# Substitutions in a minibinder against a RidA family protein

The target is a RidA family protein from Alphaproteobacteria. Its site centres on a strand running from D18 to T22, preceded by loop residue S17 and flanked by helices that carry K8 and F11 in one region and R52, I55, R59 and A60 in another.

Target sequence: MPDDERVKALFTEWGFSDAVVTGDTVYLSGVVAALRPGETDLKLAYTRAMDRLGIILGRAGVTWDDVVEMTTYHTDIPGQMPTFKEVKHLYVKAPFPAWTAIGITRLVPDNGITEIKLVAKLPKKKDGSGTP

The binder has 74 residues, and its third strand pairs with the target's strand through backbone hydrogen bonds.

Starting binder sequence: MVTLTAEVRQDEDGYYVLIDFPDGRRYVIPEDDNIDRLTRDPELLRRLRAGGERHRVTIELDEARFAFEVVEIR

Modelled complex:
Amino acid sequence: MPDDERVKALFTEWGFSDAVVTGDTVYLSGVVAALRPGETDLKLAYTRAMDRLGIILGRAGVTWDDVVEMTTYHTDIPGQMPTFKEVKHLYVKAPFPAWTAIGITRLVPDNGITEIKLVAKLPKKKDGSGTP
Amino acid sequence: MVTLTAEVRQDEDGYYVLIDFPDGRRYVIPEDDNIDRLTRDPELLRRLRAGGERHRVTIELDEARFAFEVVEIR
């Protein structure tokens, strides 16, 4: 059978949502920054991942300003961290979220360099009506 | 198999679905640029394509296969 019975293949094949909203807290799945074939510029991989996270944040009803915690998993901290910090500053502004960064052996995608995990809080609405 | 309320949205990056569970949780499903994956009903597809950027829908979720299908536009 064709895979038309598998609507949302990522949801069904890998078993994850892009984000889960529960109460006022938004938990995002980690997004992996990965190099394309032949690509050596880490900024490109990071920019794509951060742009993707921005989209998911928006779909969940939050923005980068609502992020309260960021955890990052890097395959090569000495070689990657300076570039990661440079790109991160384009998206993450003061006041800064809590941040943990750790080194790891590898990520699920073969060319993954960093995985970025976010937790955000829904902003409190003044009138409580829920109108965006 | 459970029946849930959801919302089908479109933005510049594709179609995505927000699924609301009775316990108050909301799940943001990864986008797909192939709207044909949302339902096999040709009439529902036509209405989803023709409508605005947001549709309130009823879905049937097959928990064992982690799959859902839009069965009604509300």

All structures and effects on binding described here are computed, not measured. Each mutant is compared with the parent sequence, the best design up to that point.

## I to D at position 29

Binder I29, in the third strand, rests against target F11. With aspartate in its place, the mutant ranks worse. D29 only grazes target L10 and D18, and binder F66 leaves target T12, although binder R37 gains a backbone hydrogen bond to target K8. A short, charged side chain is probably a poor substitute for a hydrocarbon beside an aromatic ring.

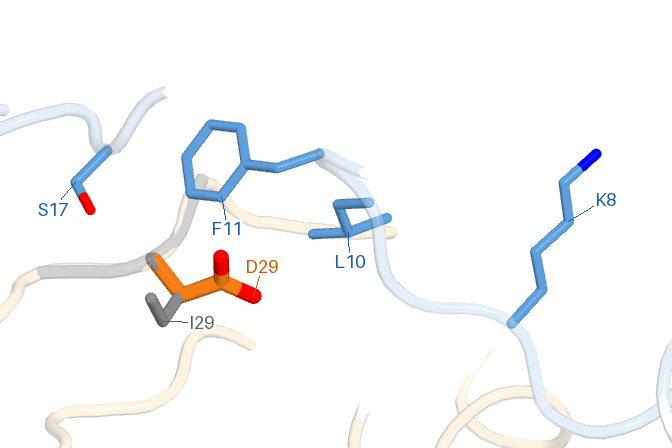
I to D at position 29 near target K8, L10, F11 and S17, with the old side chain gray, the new one orange and target residues blue. These views use one predicted model apiece and draw its polar contacts as dashes; the text goes by what most predictions agree on, which may be fewer bonds.

## R to F at position 37

Binder loop residue R37 makes only glancing contact with target D3, R6 and V7. Changing it to phenylalanine is predicted to be harmless, but brings no advantage, so the parent sequence stays. The ring does lie against target R6 and V7, suggesting that extra contact at this margin is worth little.

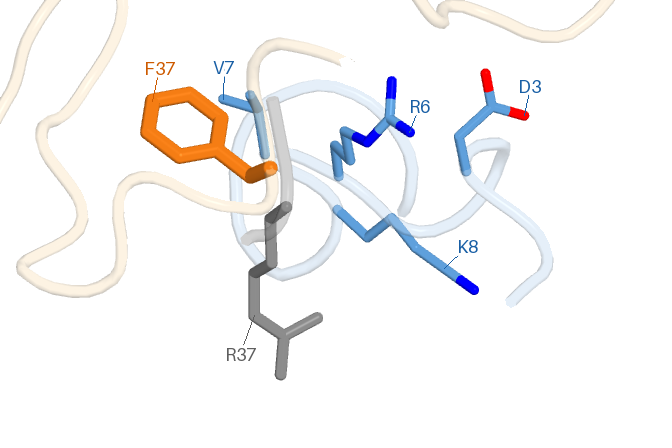
R to F at position 37, with target D3, R6, V7 and K8.

## Y to W at position 16, R to L at 25 and P to N at 30

Binder Y16, in the second strand, leans on target R59. In the third strand, R25 meets target T22, and P30 meets target L10, S17 and D18. The triple mutant ranks far worse, and no reliable bound arrangement emerges. Disturbing several contacts at once may be too much, but no single substitution can be blamed.

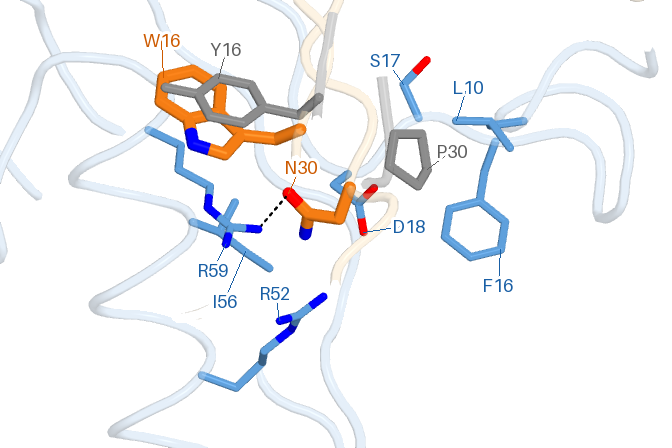
P to N at position 30 and Y to W at 16, with target L10, F16, S17, D18, R52, I56 and R59.

## Y to M at position 16

Here methionine alone replaces the binder tyrosine that lies against target R59. Predicted binding is weaker. M16 still reaches R59, so the difference may lie in the quality of the contact: an aromatic ring offers arginine a flat, electron-rich face that a flexible chain lacks.

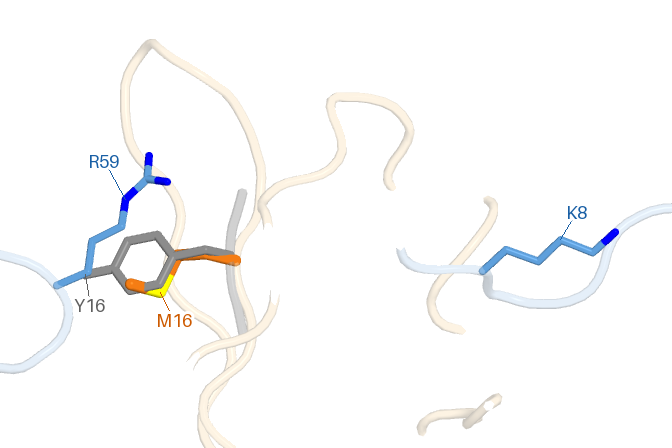
Y to M at position 16, with target K8 and R59.

## R to N at position 26

Binder R26, in the third strand, shares a backbone hydrogen bond with target V21. The asparagine mutant comes out behind in the prediction. The bond survives, but the binder shifts, bringing its R40 against target D3 and its F66 away from target T12. Asparagine favors strands less than arginine does, which may unsettle the pairing.

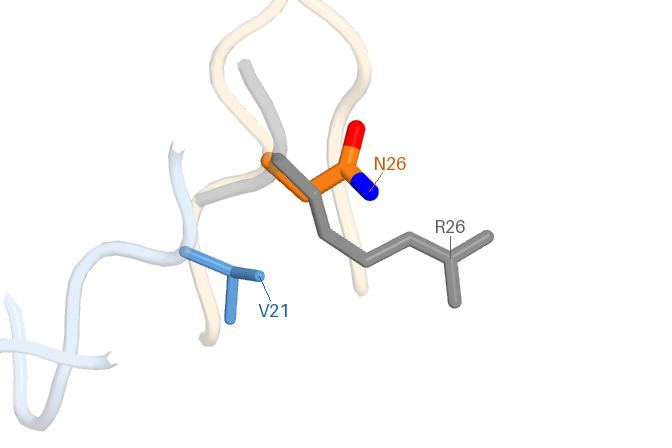
R to N at position 26, with target V21.

## V to P at position 28, E to R at 31 and D to L at 32

All three sit in the binder's third strand. V28 forms backbone hydrogen bonds with target D18 and A19 and nestles against A19 and A60. E31 makes salt bridges to target R52 and R59, though it is also close to the like-charged D18. D32 has no persistent partner.

This mutant is a far poorer predicted binder, with no dependable placement on the target. Proline lacks the amide hydrogen used in strand pairing, and arginine would face positive charges. Either could contribute, but their effects are not separated.

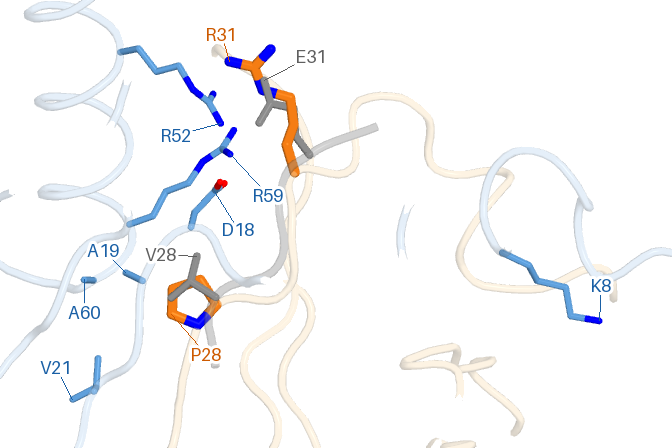
E to R at position 31 and V to P at 28, with target K8, D18, A19, V21, R52, R59 and A60.

## D to E at position 32

Binder D32, without a lasting target contact, is lengthened by one methylene group. The mutant ranks better and becomes the parent sequence. E32 just brushes target K8, while binder F66 loses its contact with target T12. Greater reach toward positive charge may help, as may glutamate's greater preference for strands, but the contacts alone do not explain the gain.

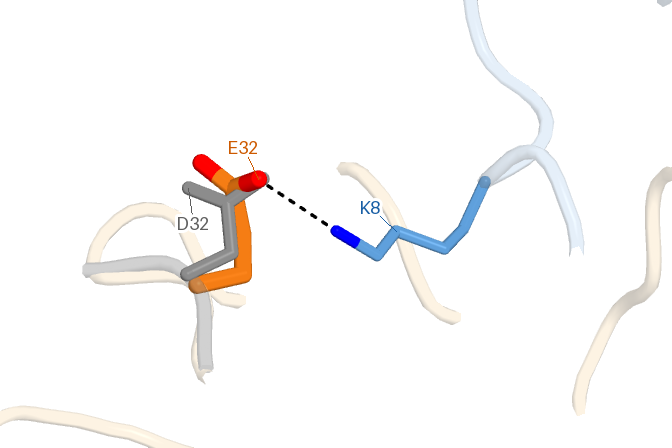
D to E at position 32, with target K8.

## Y to A at position 16

Alanine removes the ring that binder Y16 sets against target R59. The substitution is predicted to be harmful. A16 still touches R59, and binder V28 gains contact with target D18. As with methionine, mere proximity to the arginine seems insufficient, pointing to a role for the aromatic side chain.

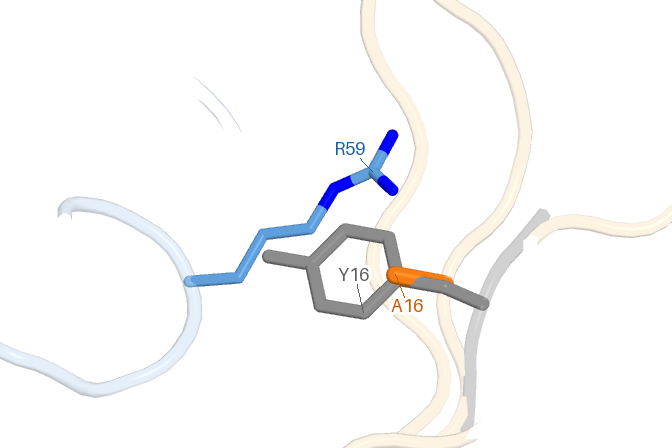
Y to A at position 16, with target R59.

## E to N at position 32, R to I at 54 and F to L at 68

Binder E32 lightly touches target K8, and R54, in the fourth strand, skims target T131 and P132. F68, in the fifth strand, rests on target L10. Together the substitutions weaken predicted binding. The binder moves, N32 grazes target V7, and neither I54 nor L68 holds a contact. Losing the acid or the ring could matter, but their shares are unknown.

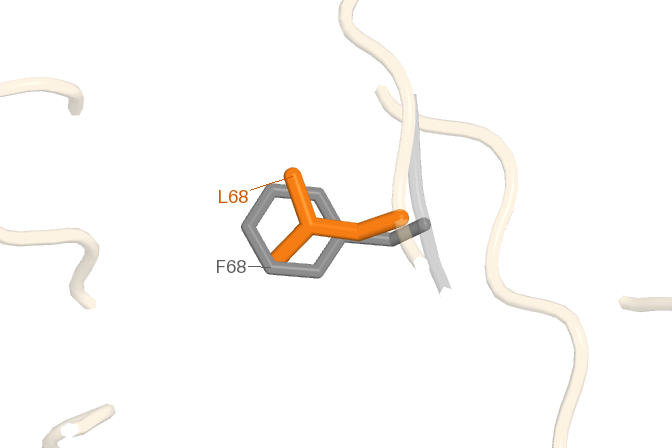
F to L at position 68, with the old binder laid onto the new pose and no target residue near enough to draw.

## N to Q at position 34

Binder N34 lies in a loop and has no regular contact with the target. The glutamine mutant ranks about the same and is not kept. Q34 finds no partner either, as might be expected of a conservative change away from the interface.

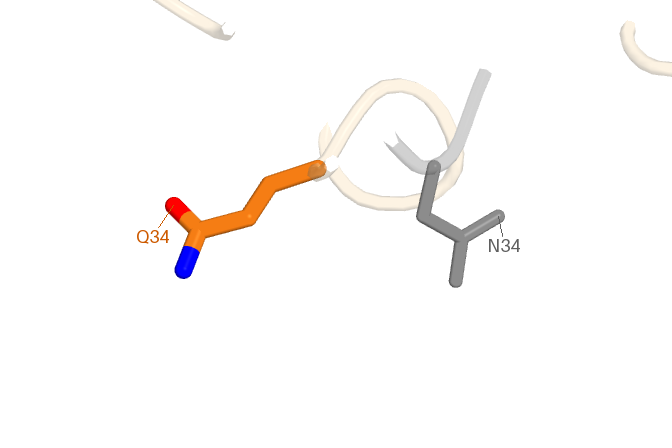
N to Q at position 34, with no target residue near enough to draw.

## L to F at position 61

Binder L61, in the fourth strand, has only a faint contact with target L10. Phenylalanine leaves predicted binding essentially unchanged, and the parent sequence stands. F61 makes no sustained contact, while binder V28 settles against target D18. Position 61 appears to contribute little directly.

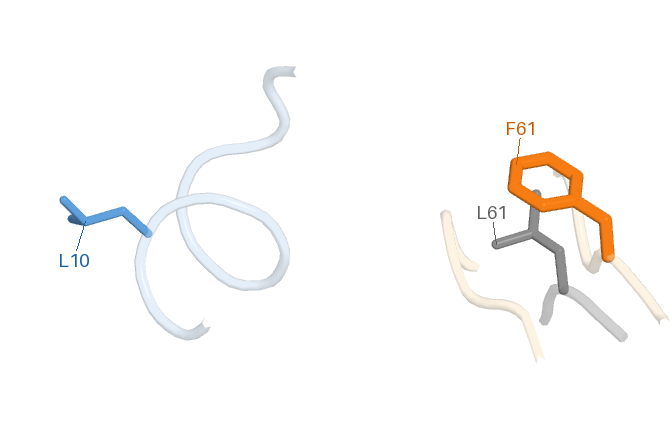
L to F at position 61, with target L10.

## R to G at position 26

Glycine removes the side chain of binder R26, whose backbone bonds to target V21. The mutant comes out far behind in the prediction. That hydrogen bond persists, but neighboring binder R25 loses its contact with target T22. Glycine's flexibility plausibly loosens this end of the strand.

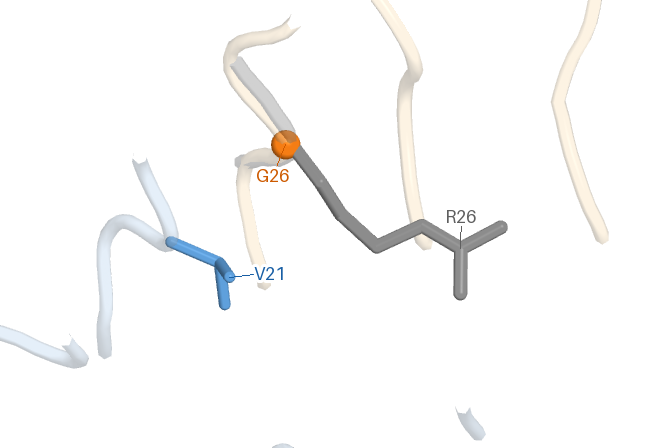
R to G at position 26, with target V21.

## L to F at position 18

Binder L18, in the second strand, only just reaches target R59. The phenylalanine mutant is a poorer predicted binder. Yet F18 lies against R59, and binder R37 gains contact with target R6 and V7. These added contacts do not account for the loss, though the larger ring may crowd its neighbors.

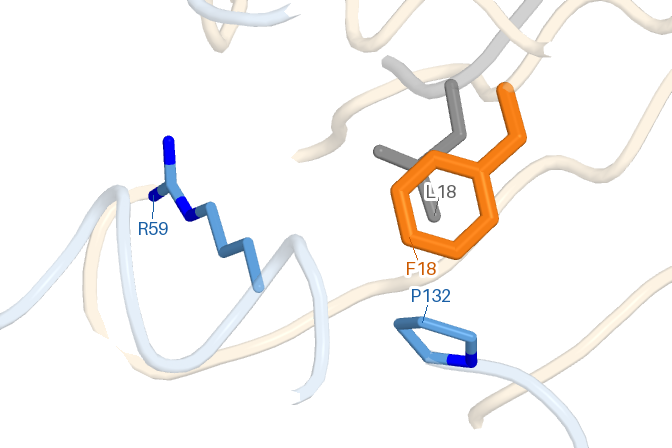
L to F at position 18, with target R59 and P132.

## Y to A at position 16, Y to I at 27 and R to Y at 37

Binder Y16 contacts target R59, Y27 in the third strand covers target V20, and R37 skirts target R6, V7 and K8. Predicted binding is far weaker for this mutant, and its position on the target is uncertain. Alanine at 16 is already unfavorable alone. Removing the ring over V20 may compound the damage, but neither of the other substitutions is tested separately.

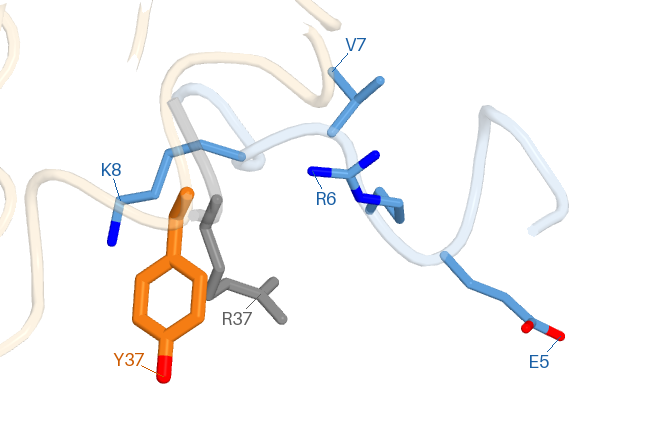
R to Y at position 37, with the mutant laid onto the earlier design's pose beside target E5, R6, V7 and K8.

## R to A at position 26

Alanine trims binder R26, the backbone partner of target V21, to a methyl side chain. The mutant ranks far worse. The strands slip out of their original register: target V21 now bonds to binder R25, target D18 to binder Y27 instead of V28, and target T22 to binder D23. A26 merely brushes target S17, A19 and V20, and the side-chain contacts of binder R25 with target T22 and binder Y27 with target V20 disappear.

Since asparagine, glycine and alanine all fare poorly, a long side chain suited to a strand probably helps hold this segment in place.

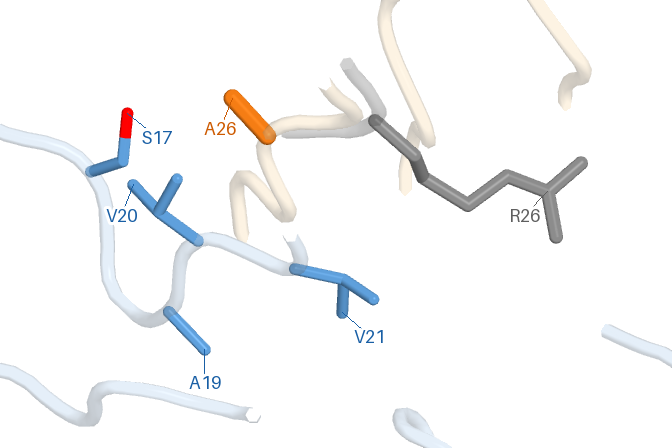
R to A at position 26, with target S17, A19, V20 and V21.

## E to F at position 31, N to Q at 34 and R to A at 37

Binder E31 forms salt bridges with target R52 and R59 while lying near the like-charged target D18. Binder N34 has no stable partner, and R37 grazes target R6, V7 and K8. The mutant comes out ahead in the prediction and becomes the parent sequence.

The binder shifts, and its V28 gains contact with target D18. F31 and A37 hold no target contacts, while Q34 lightly touches target K8. Removing an arginine near target R6 and K8 may ease repulsion, and the new position may suit the strand better. Glutamine at 34 makes no difference alone, and no individual substitution can be credited.

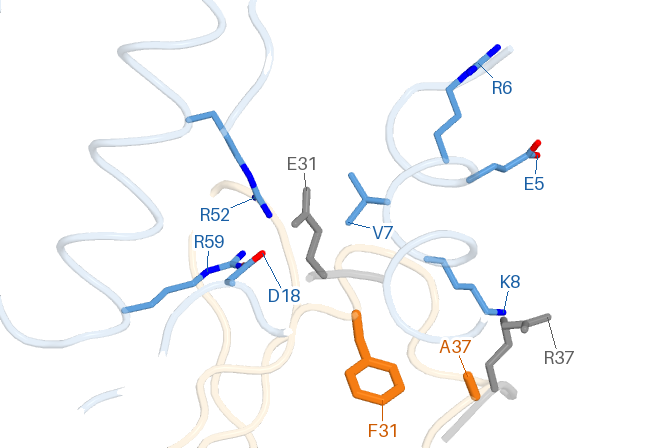
E to F at position 31 and R to A at 37, with target E5, R6, V7, K8, D18, R52 and R59.

## E to F at position 12

Binder loop residue E12 rests on target I55. Replacing it with phenylalanine is predicted to be harmful. F12 does not keep that contact, and binder R25 leaves target T22, although binder Q34 gains contact with target V7. Glutamate may fit better because it can lay its carbon chain on I55 while carrying negative charge near the helix's arginines.

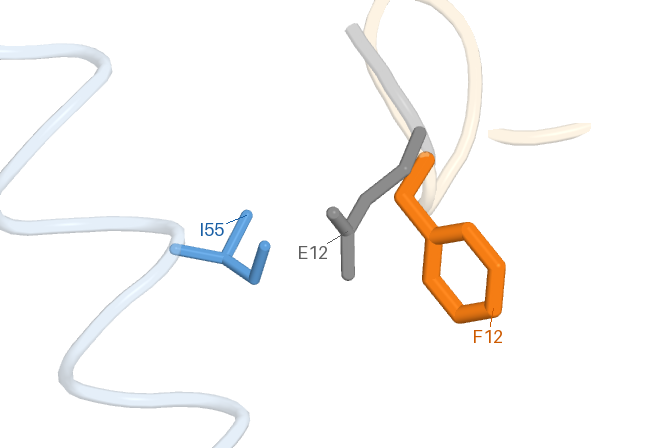
E to F at position 12, with target I55.

## The resulting design

The best design carries E to F at position 31, D to E at 32, N to Q at 34 and R to A at 37. It ranks far better than the starting sequence, and its interface is modelled with confidence.

Final binder sequence: MVTLTAEVRQDEDGYYVLIDFPDGRRYVIPFEDQIDALTRDPELLRRLRAGGERHRVTIELDEARFAFEVVEIR

In this model, binder E32 forms the salt bridges to target R52 and R59 that E31 originally made, and likewise sits near target D18. An acid thus still serves both arginines, from the neighboring position.

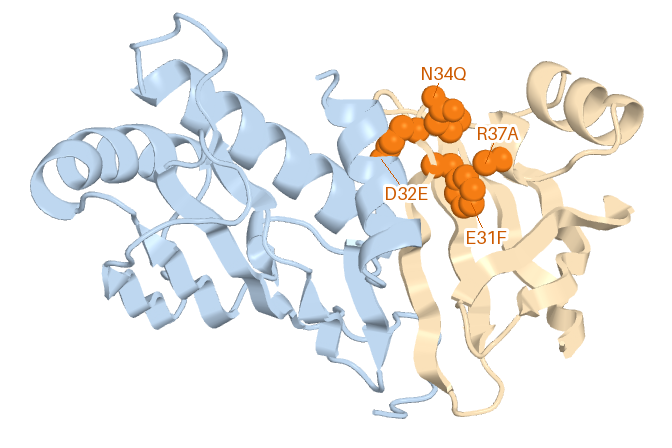
The final complex, with the target pale blue, the binder pale orange and side chains that differ from the start as orange spheres.

## What this target wants from a binder

The predictions favor a strand paired in register, with binder R26 bonded to target V21 and binder V28 to target D18 and A19. Position 26 does best with its long arginine, which also lies against V21. Nonpolar surfaces support the pairing: binder Y27 on target V20, V28 on target A19 and A60, and I29 and F68 on target F11. Binder R25 and P30 add contacts with target T22 and D18, respectively.

Along the target's arginine-bearing helix, the models favor acids and a well-placed ring. Binder D11 pairs with target R59, D13 with R52, and E32 with both. Binder E12 and D13 rest on target I55, and tyrosine at binder position 16 suits R59 better than methionine or alanine.

The predictions argue against short side chains at binder position 26, aspartate at 29, and phenylalanine at 12 or 18. Proline at 28 and arginine at 31 are chemically suspect, though tested only in combination. Single substitutions at the peripheral positions 34, 37 and 61 change little, and added contact does not by itself mean stronger predicted binding.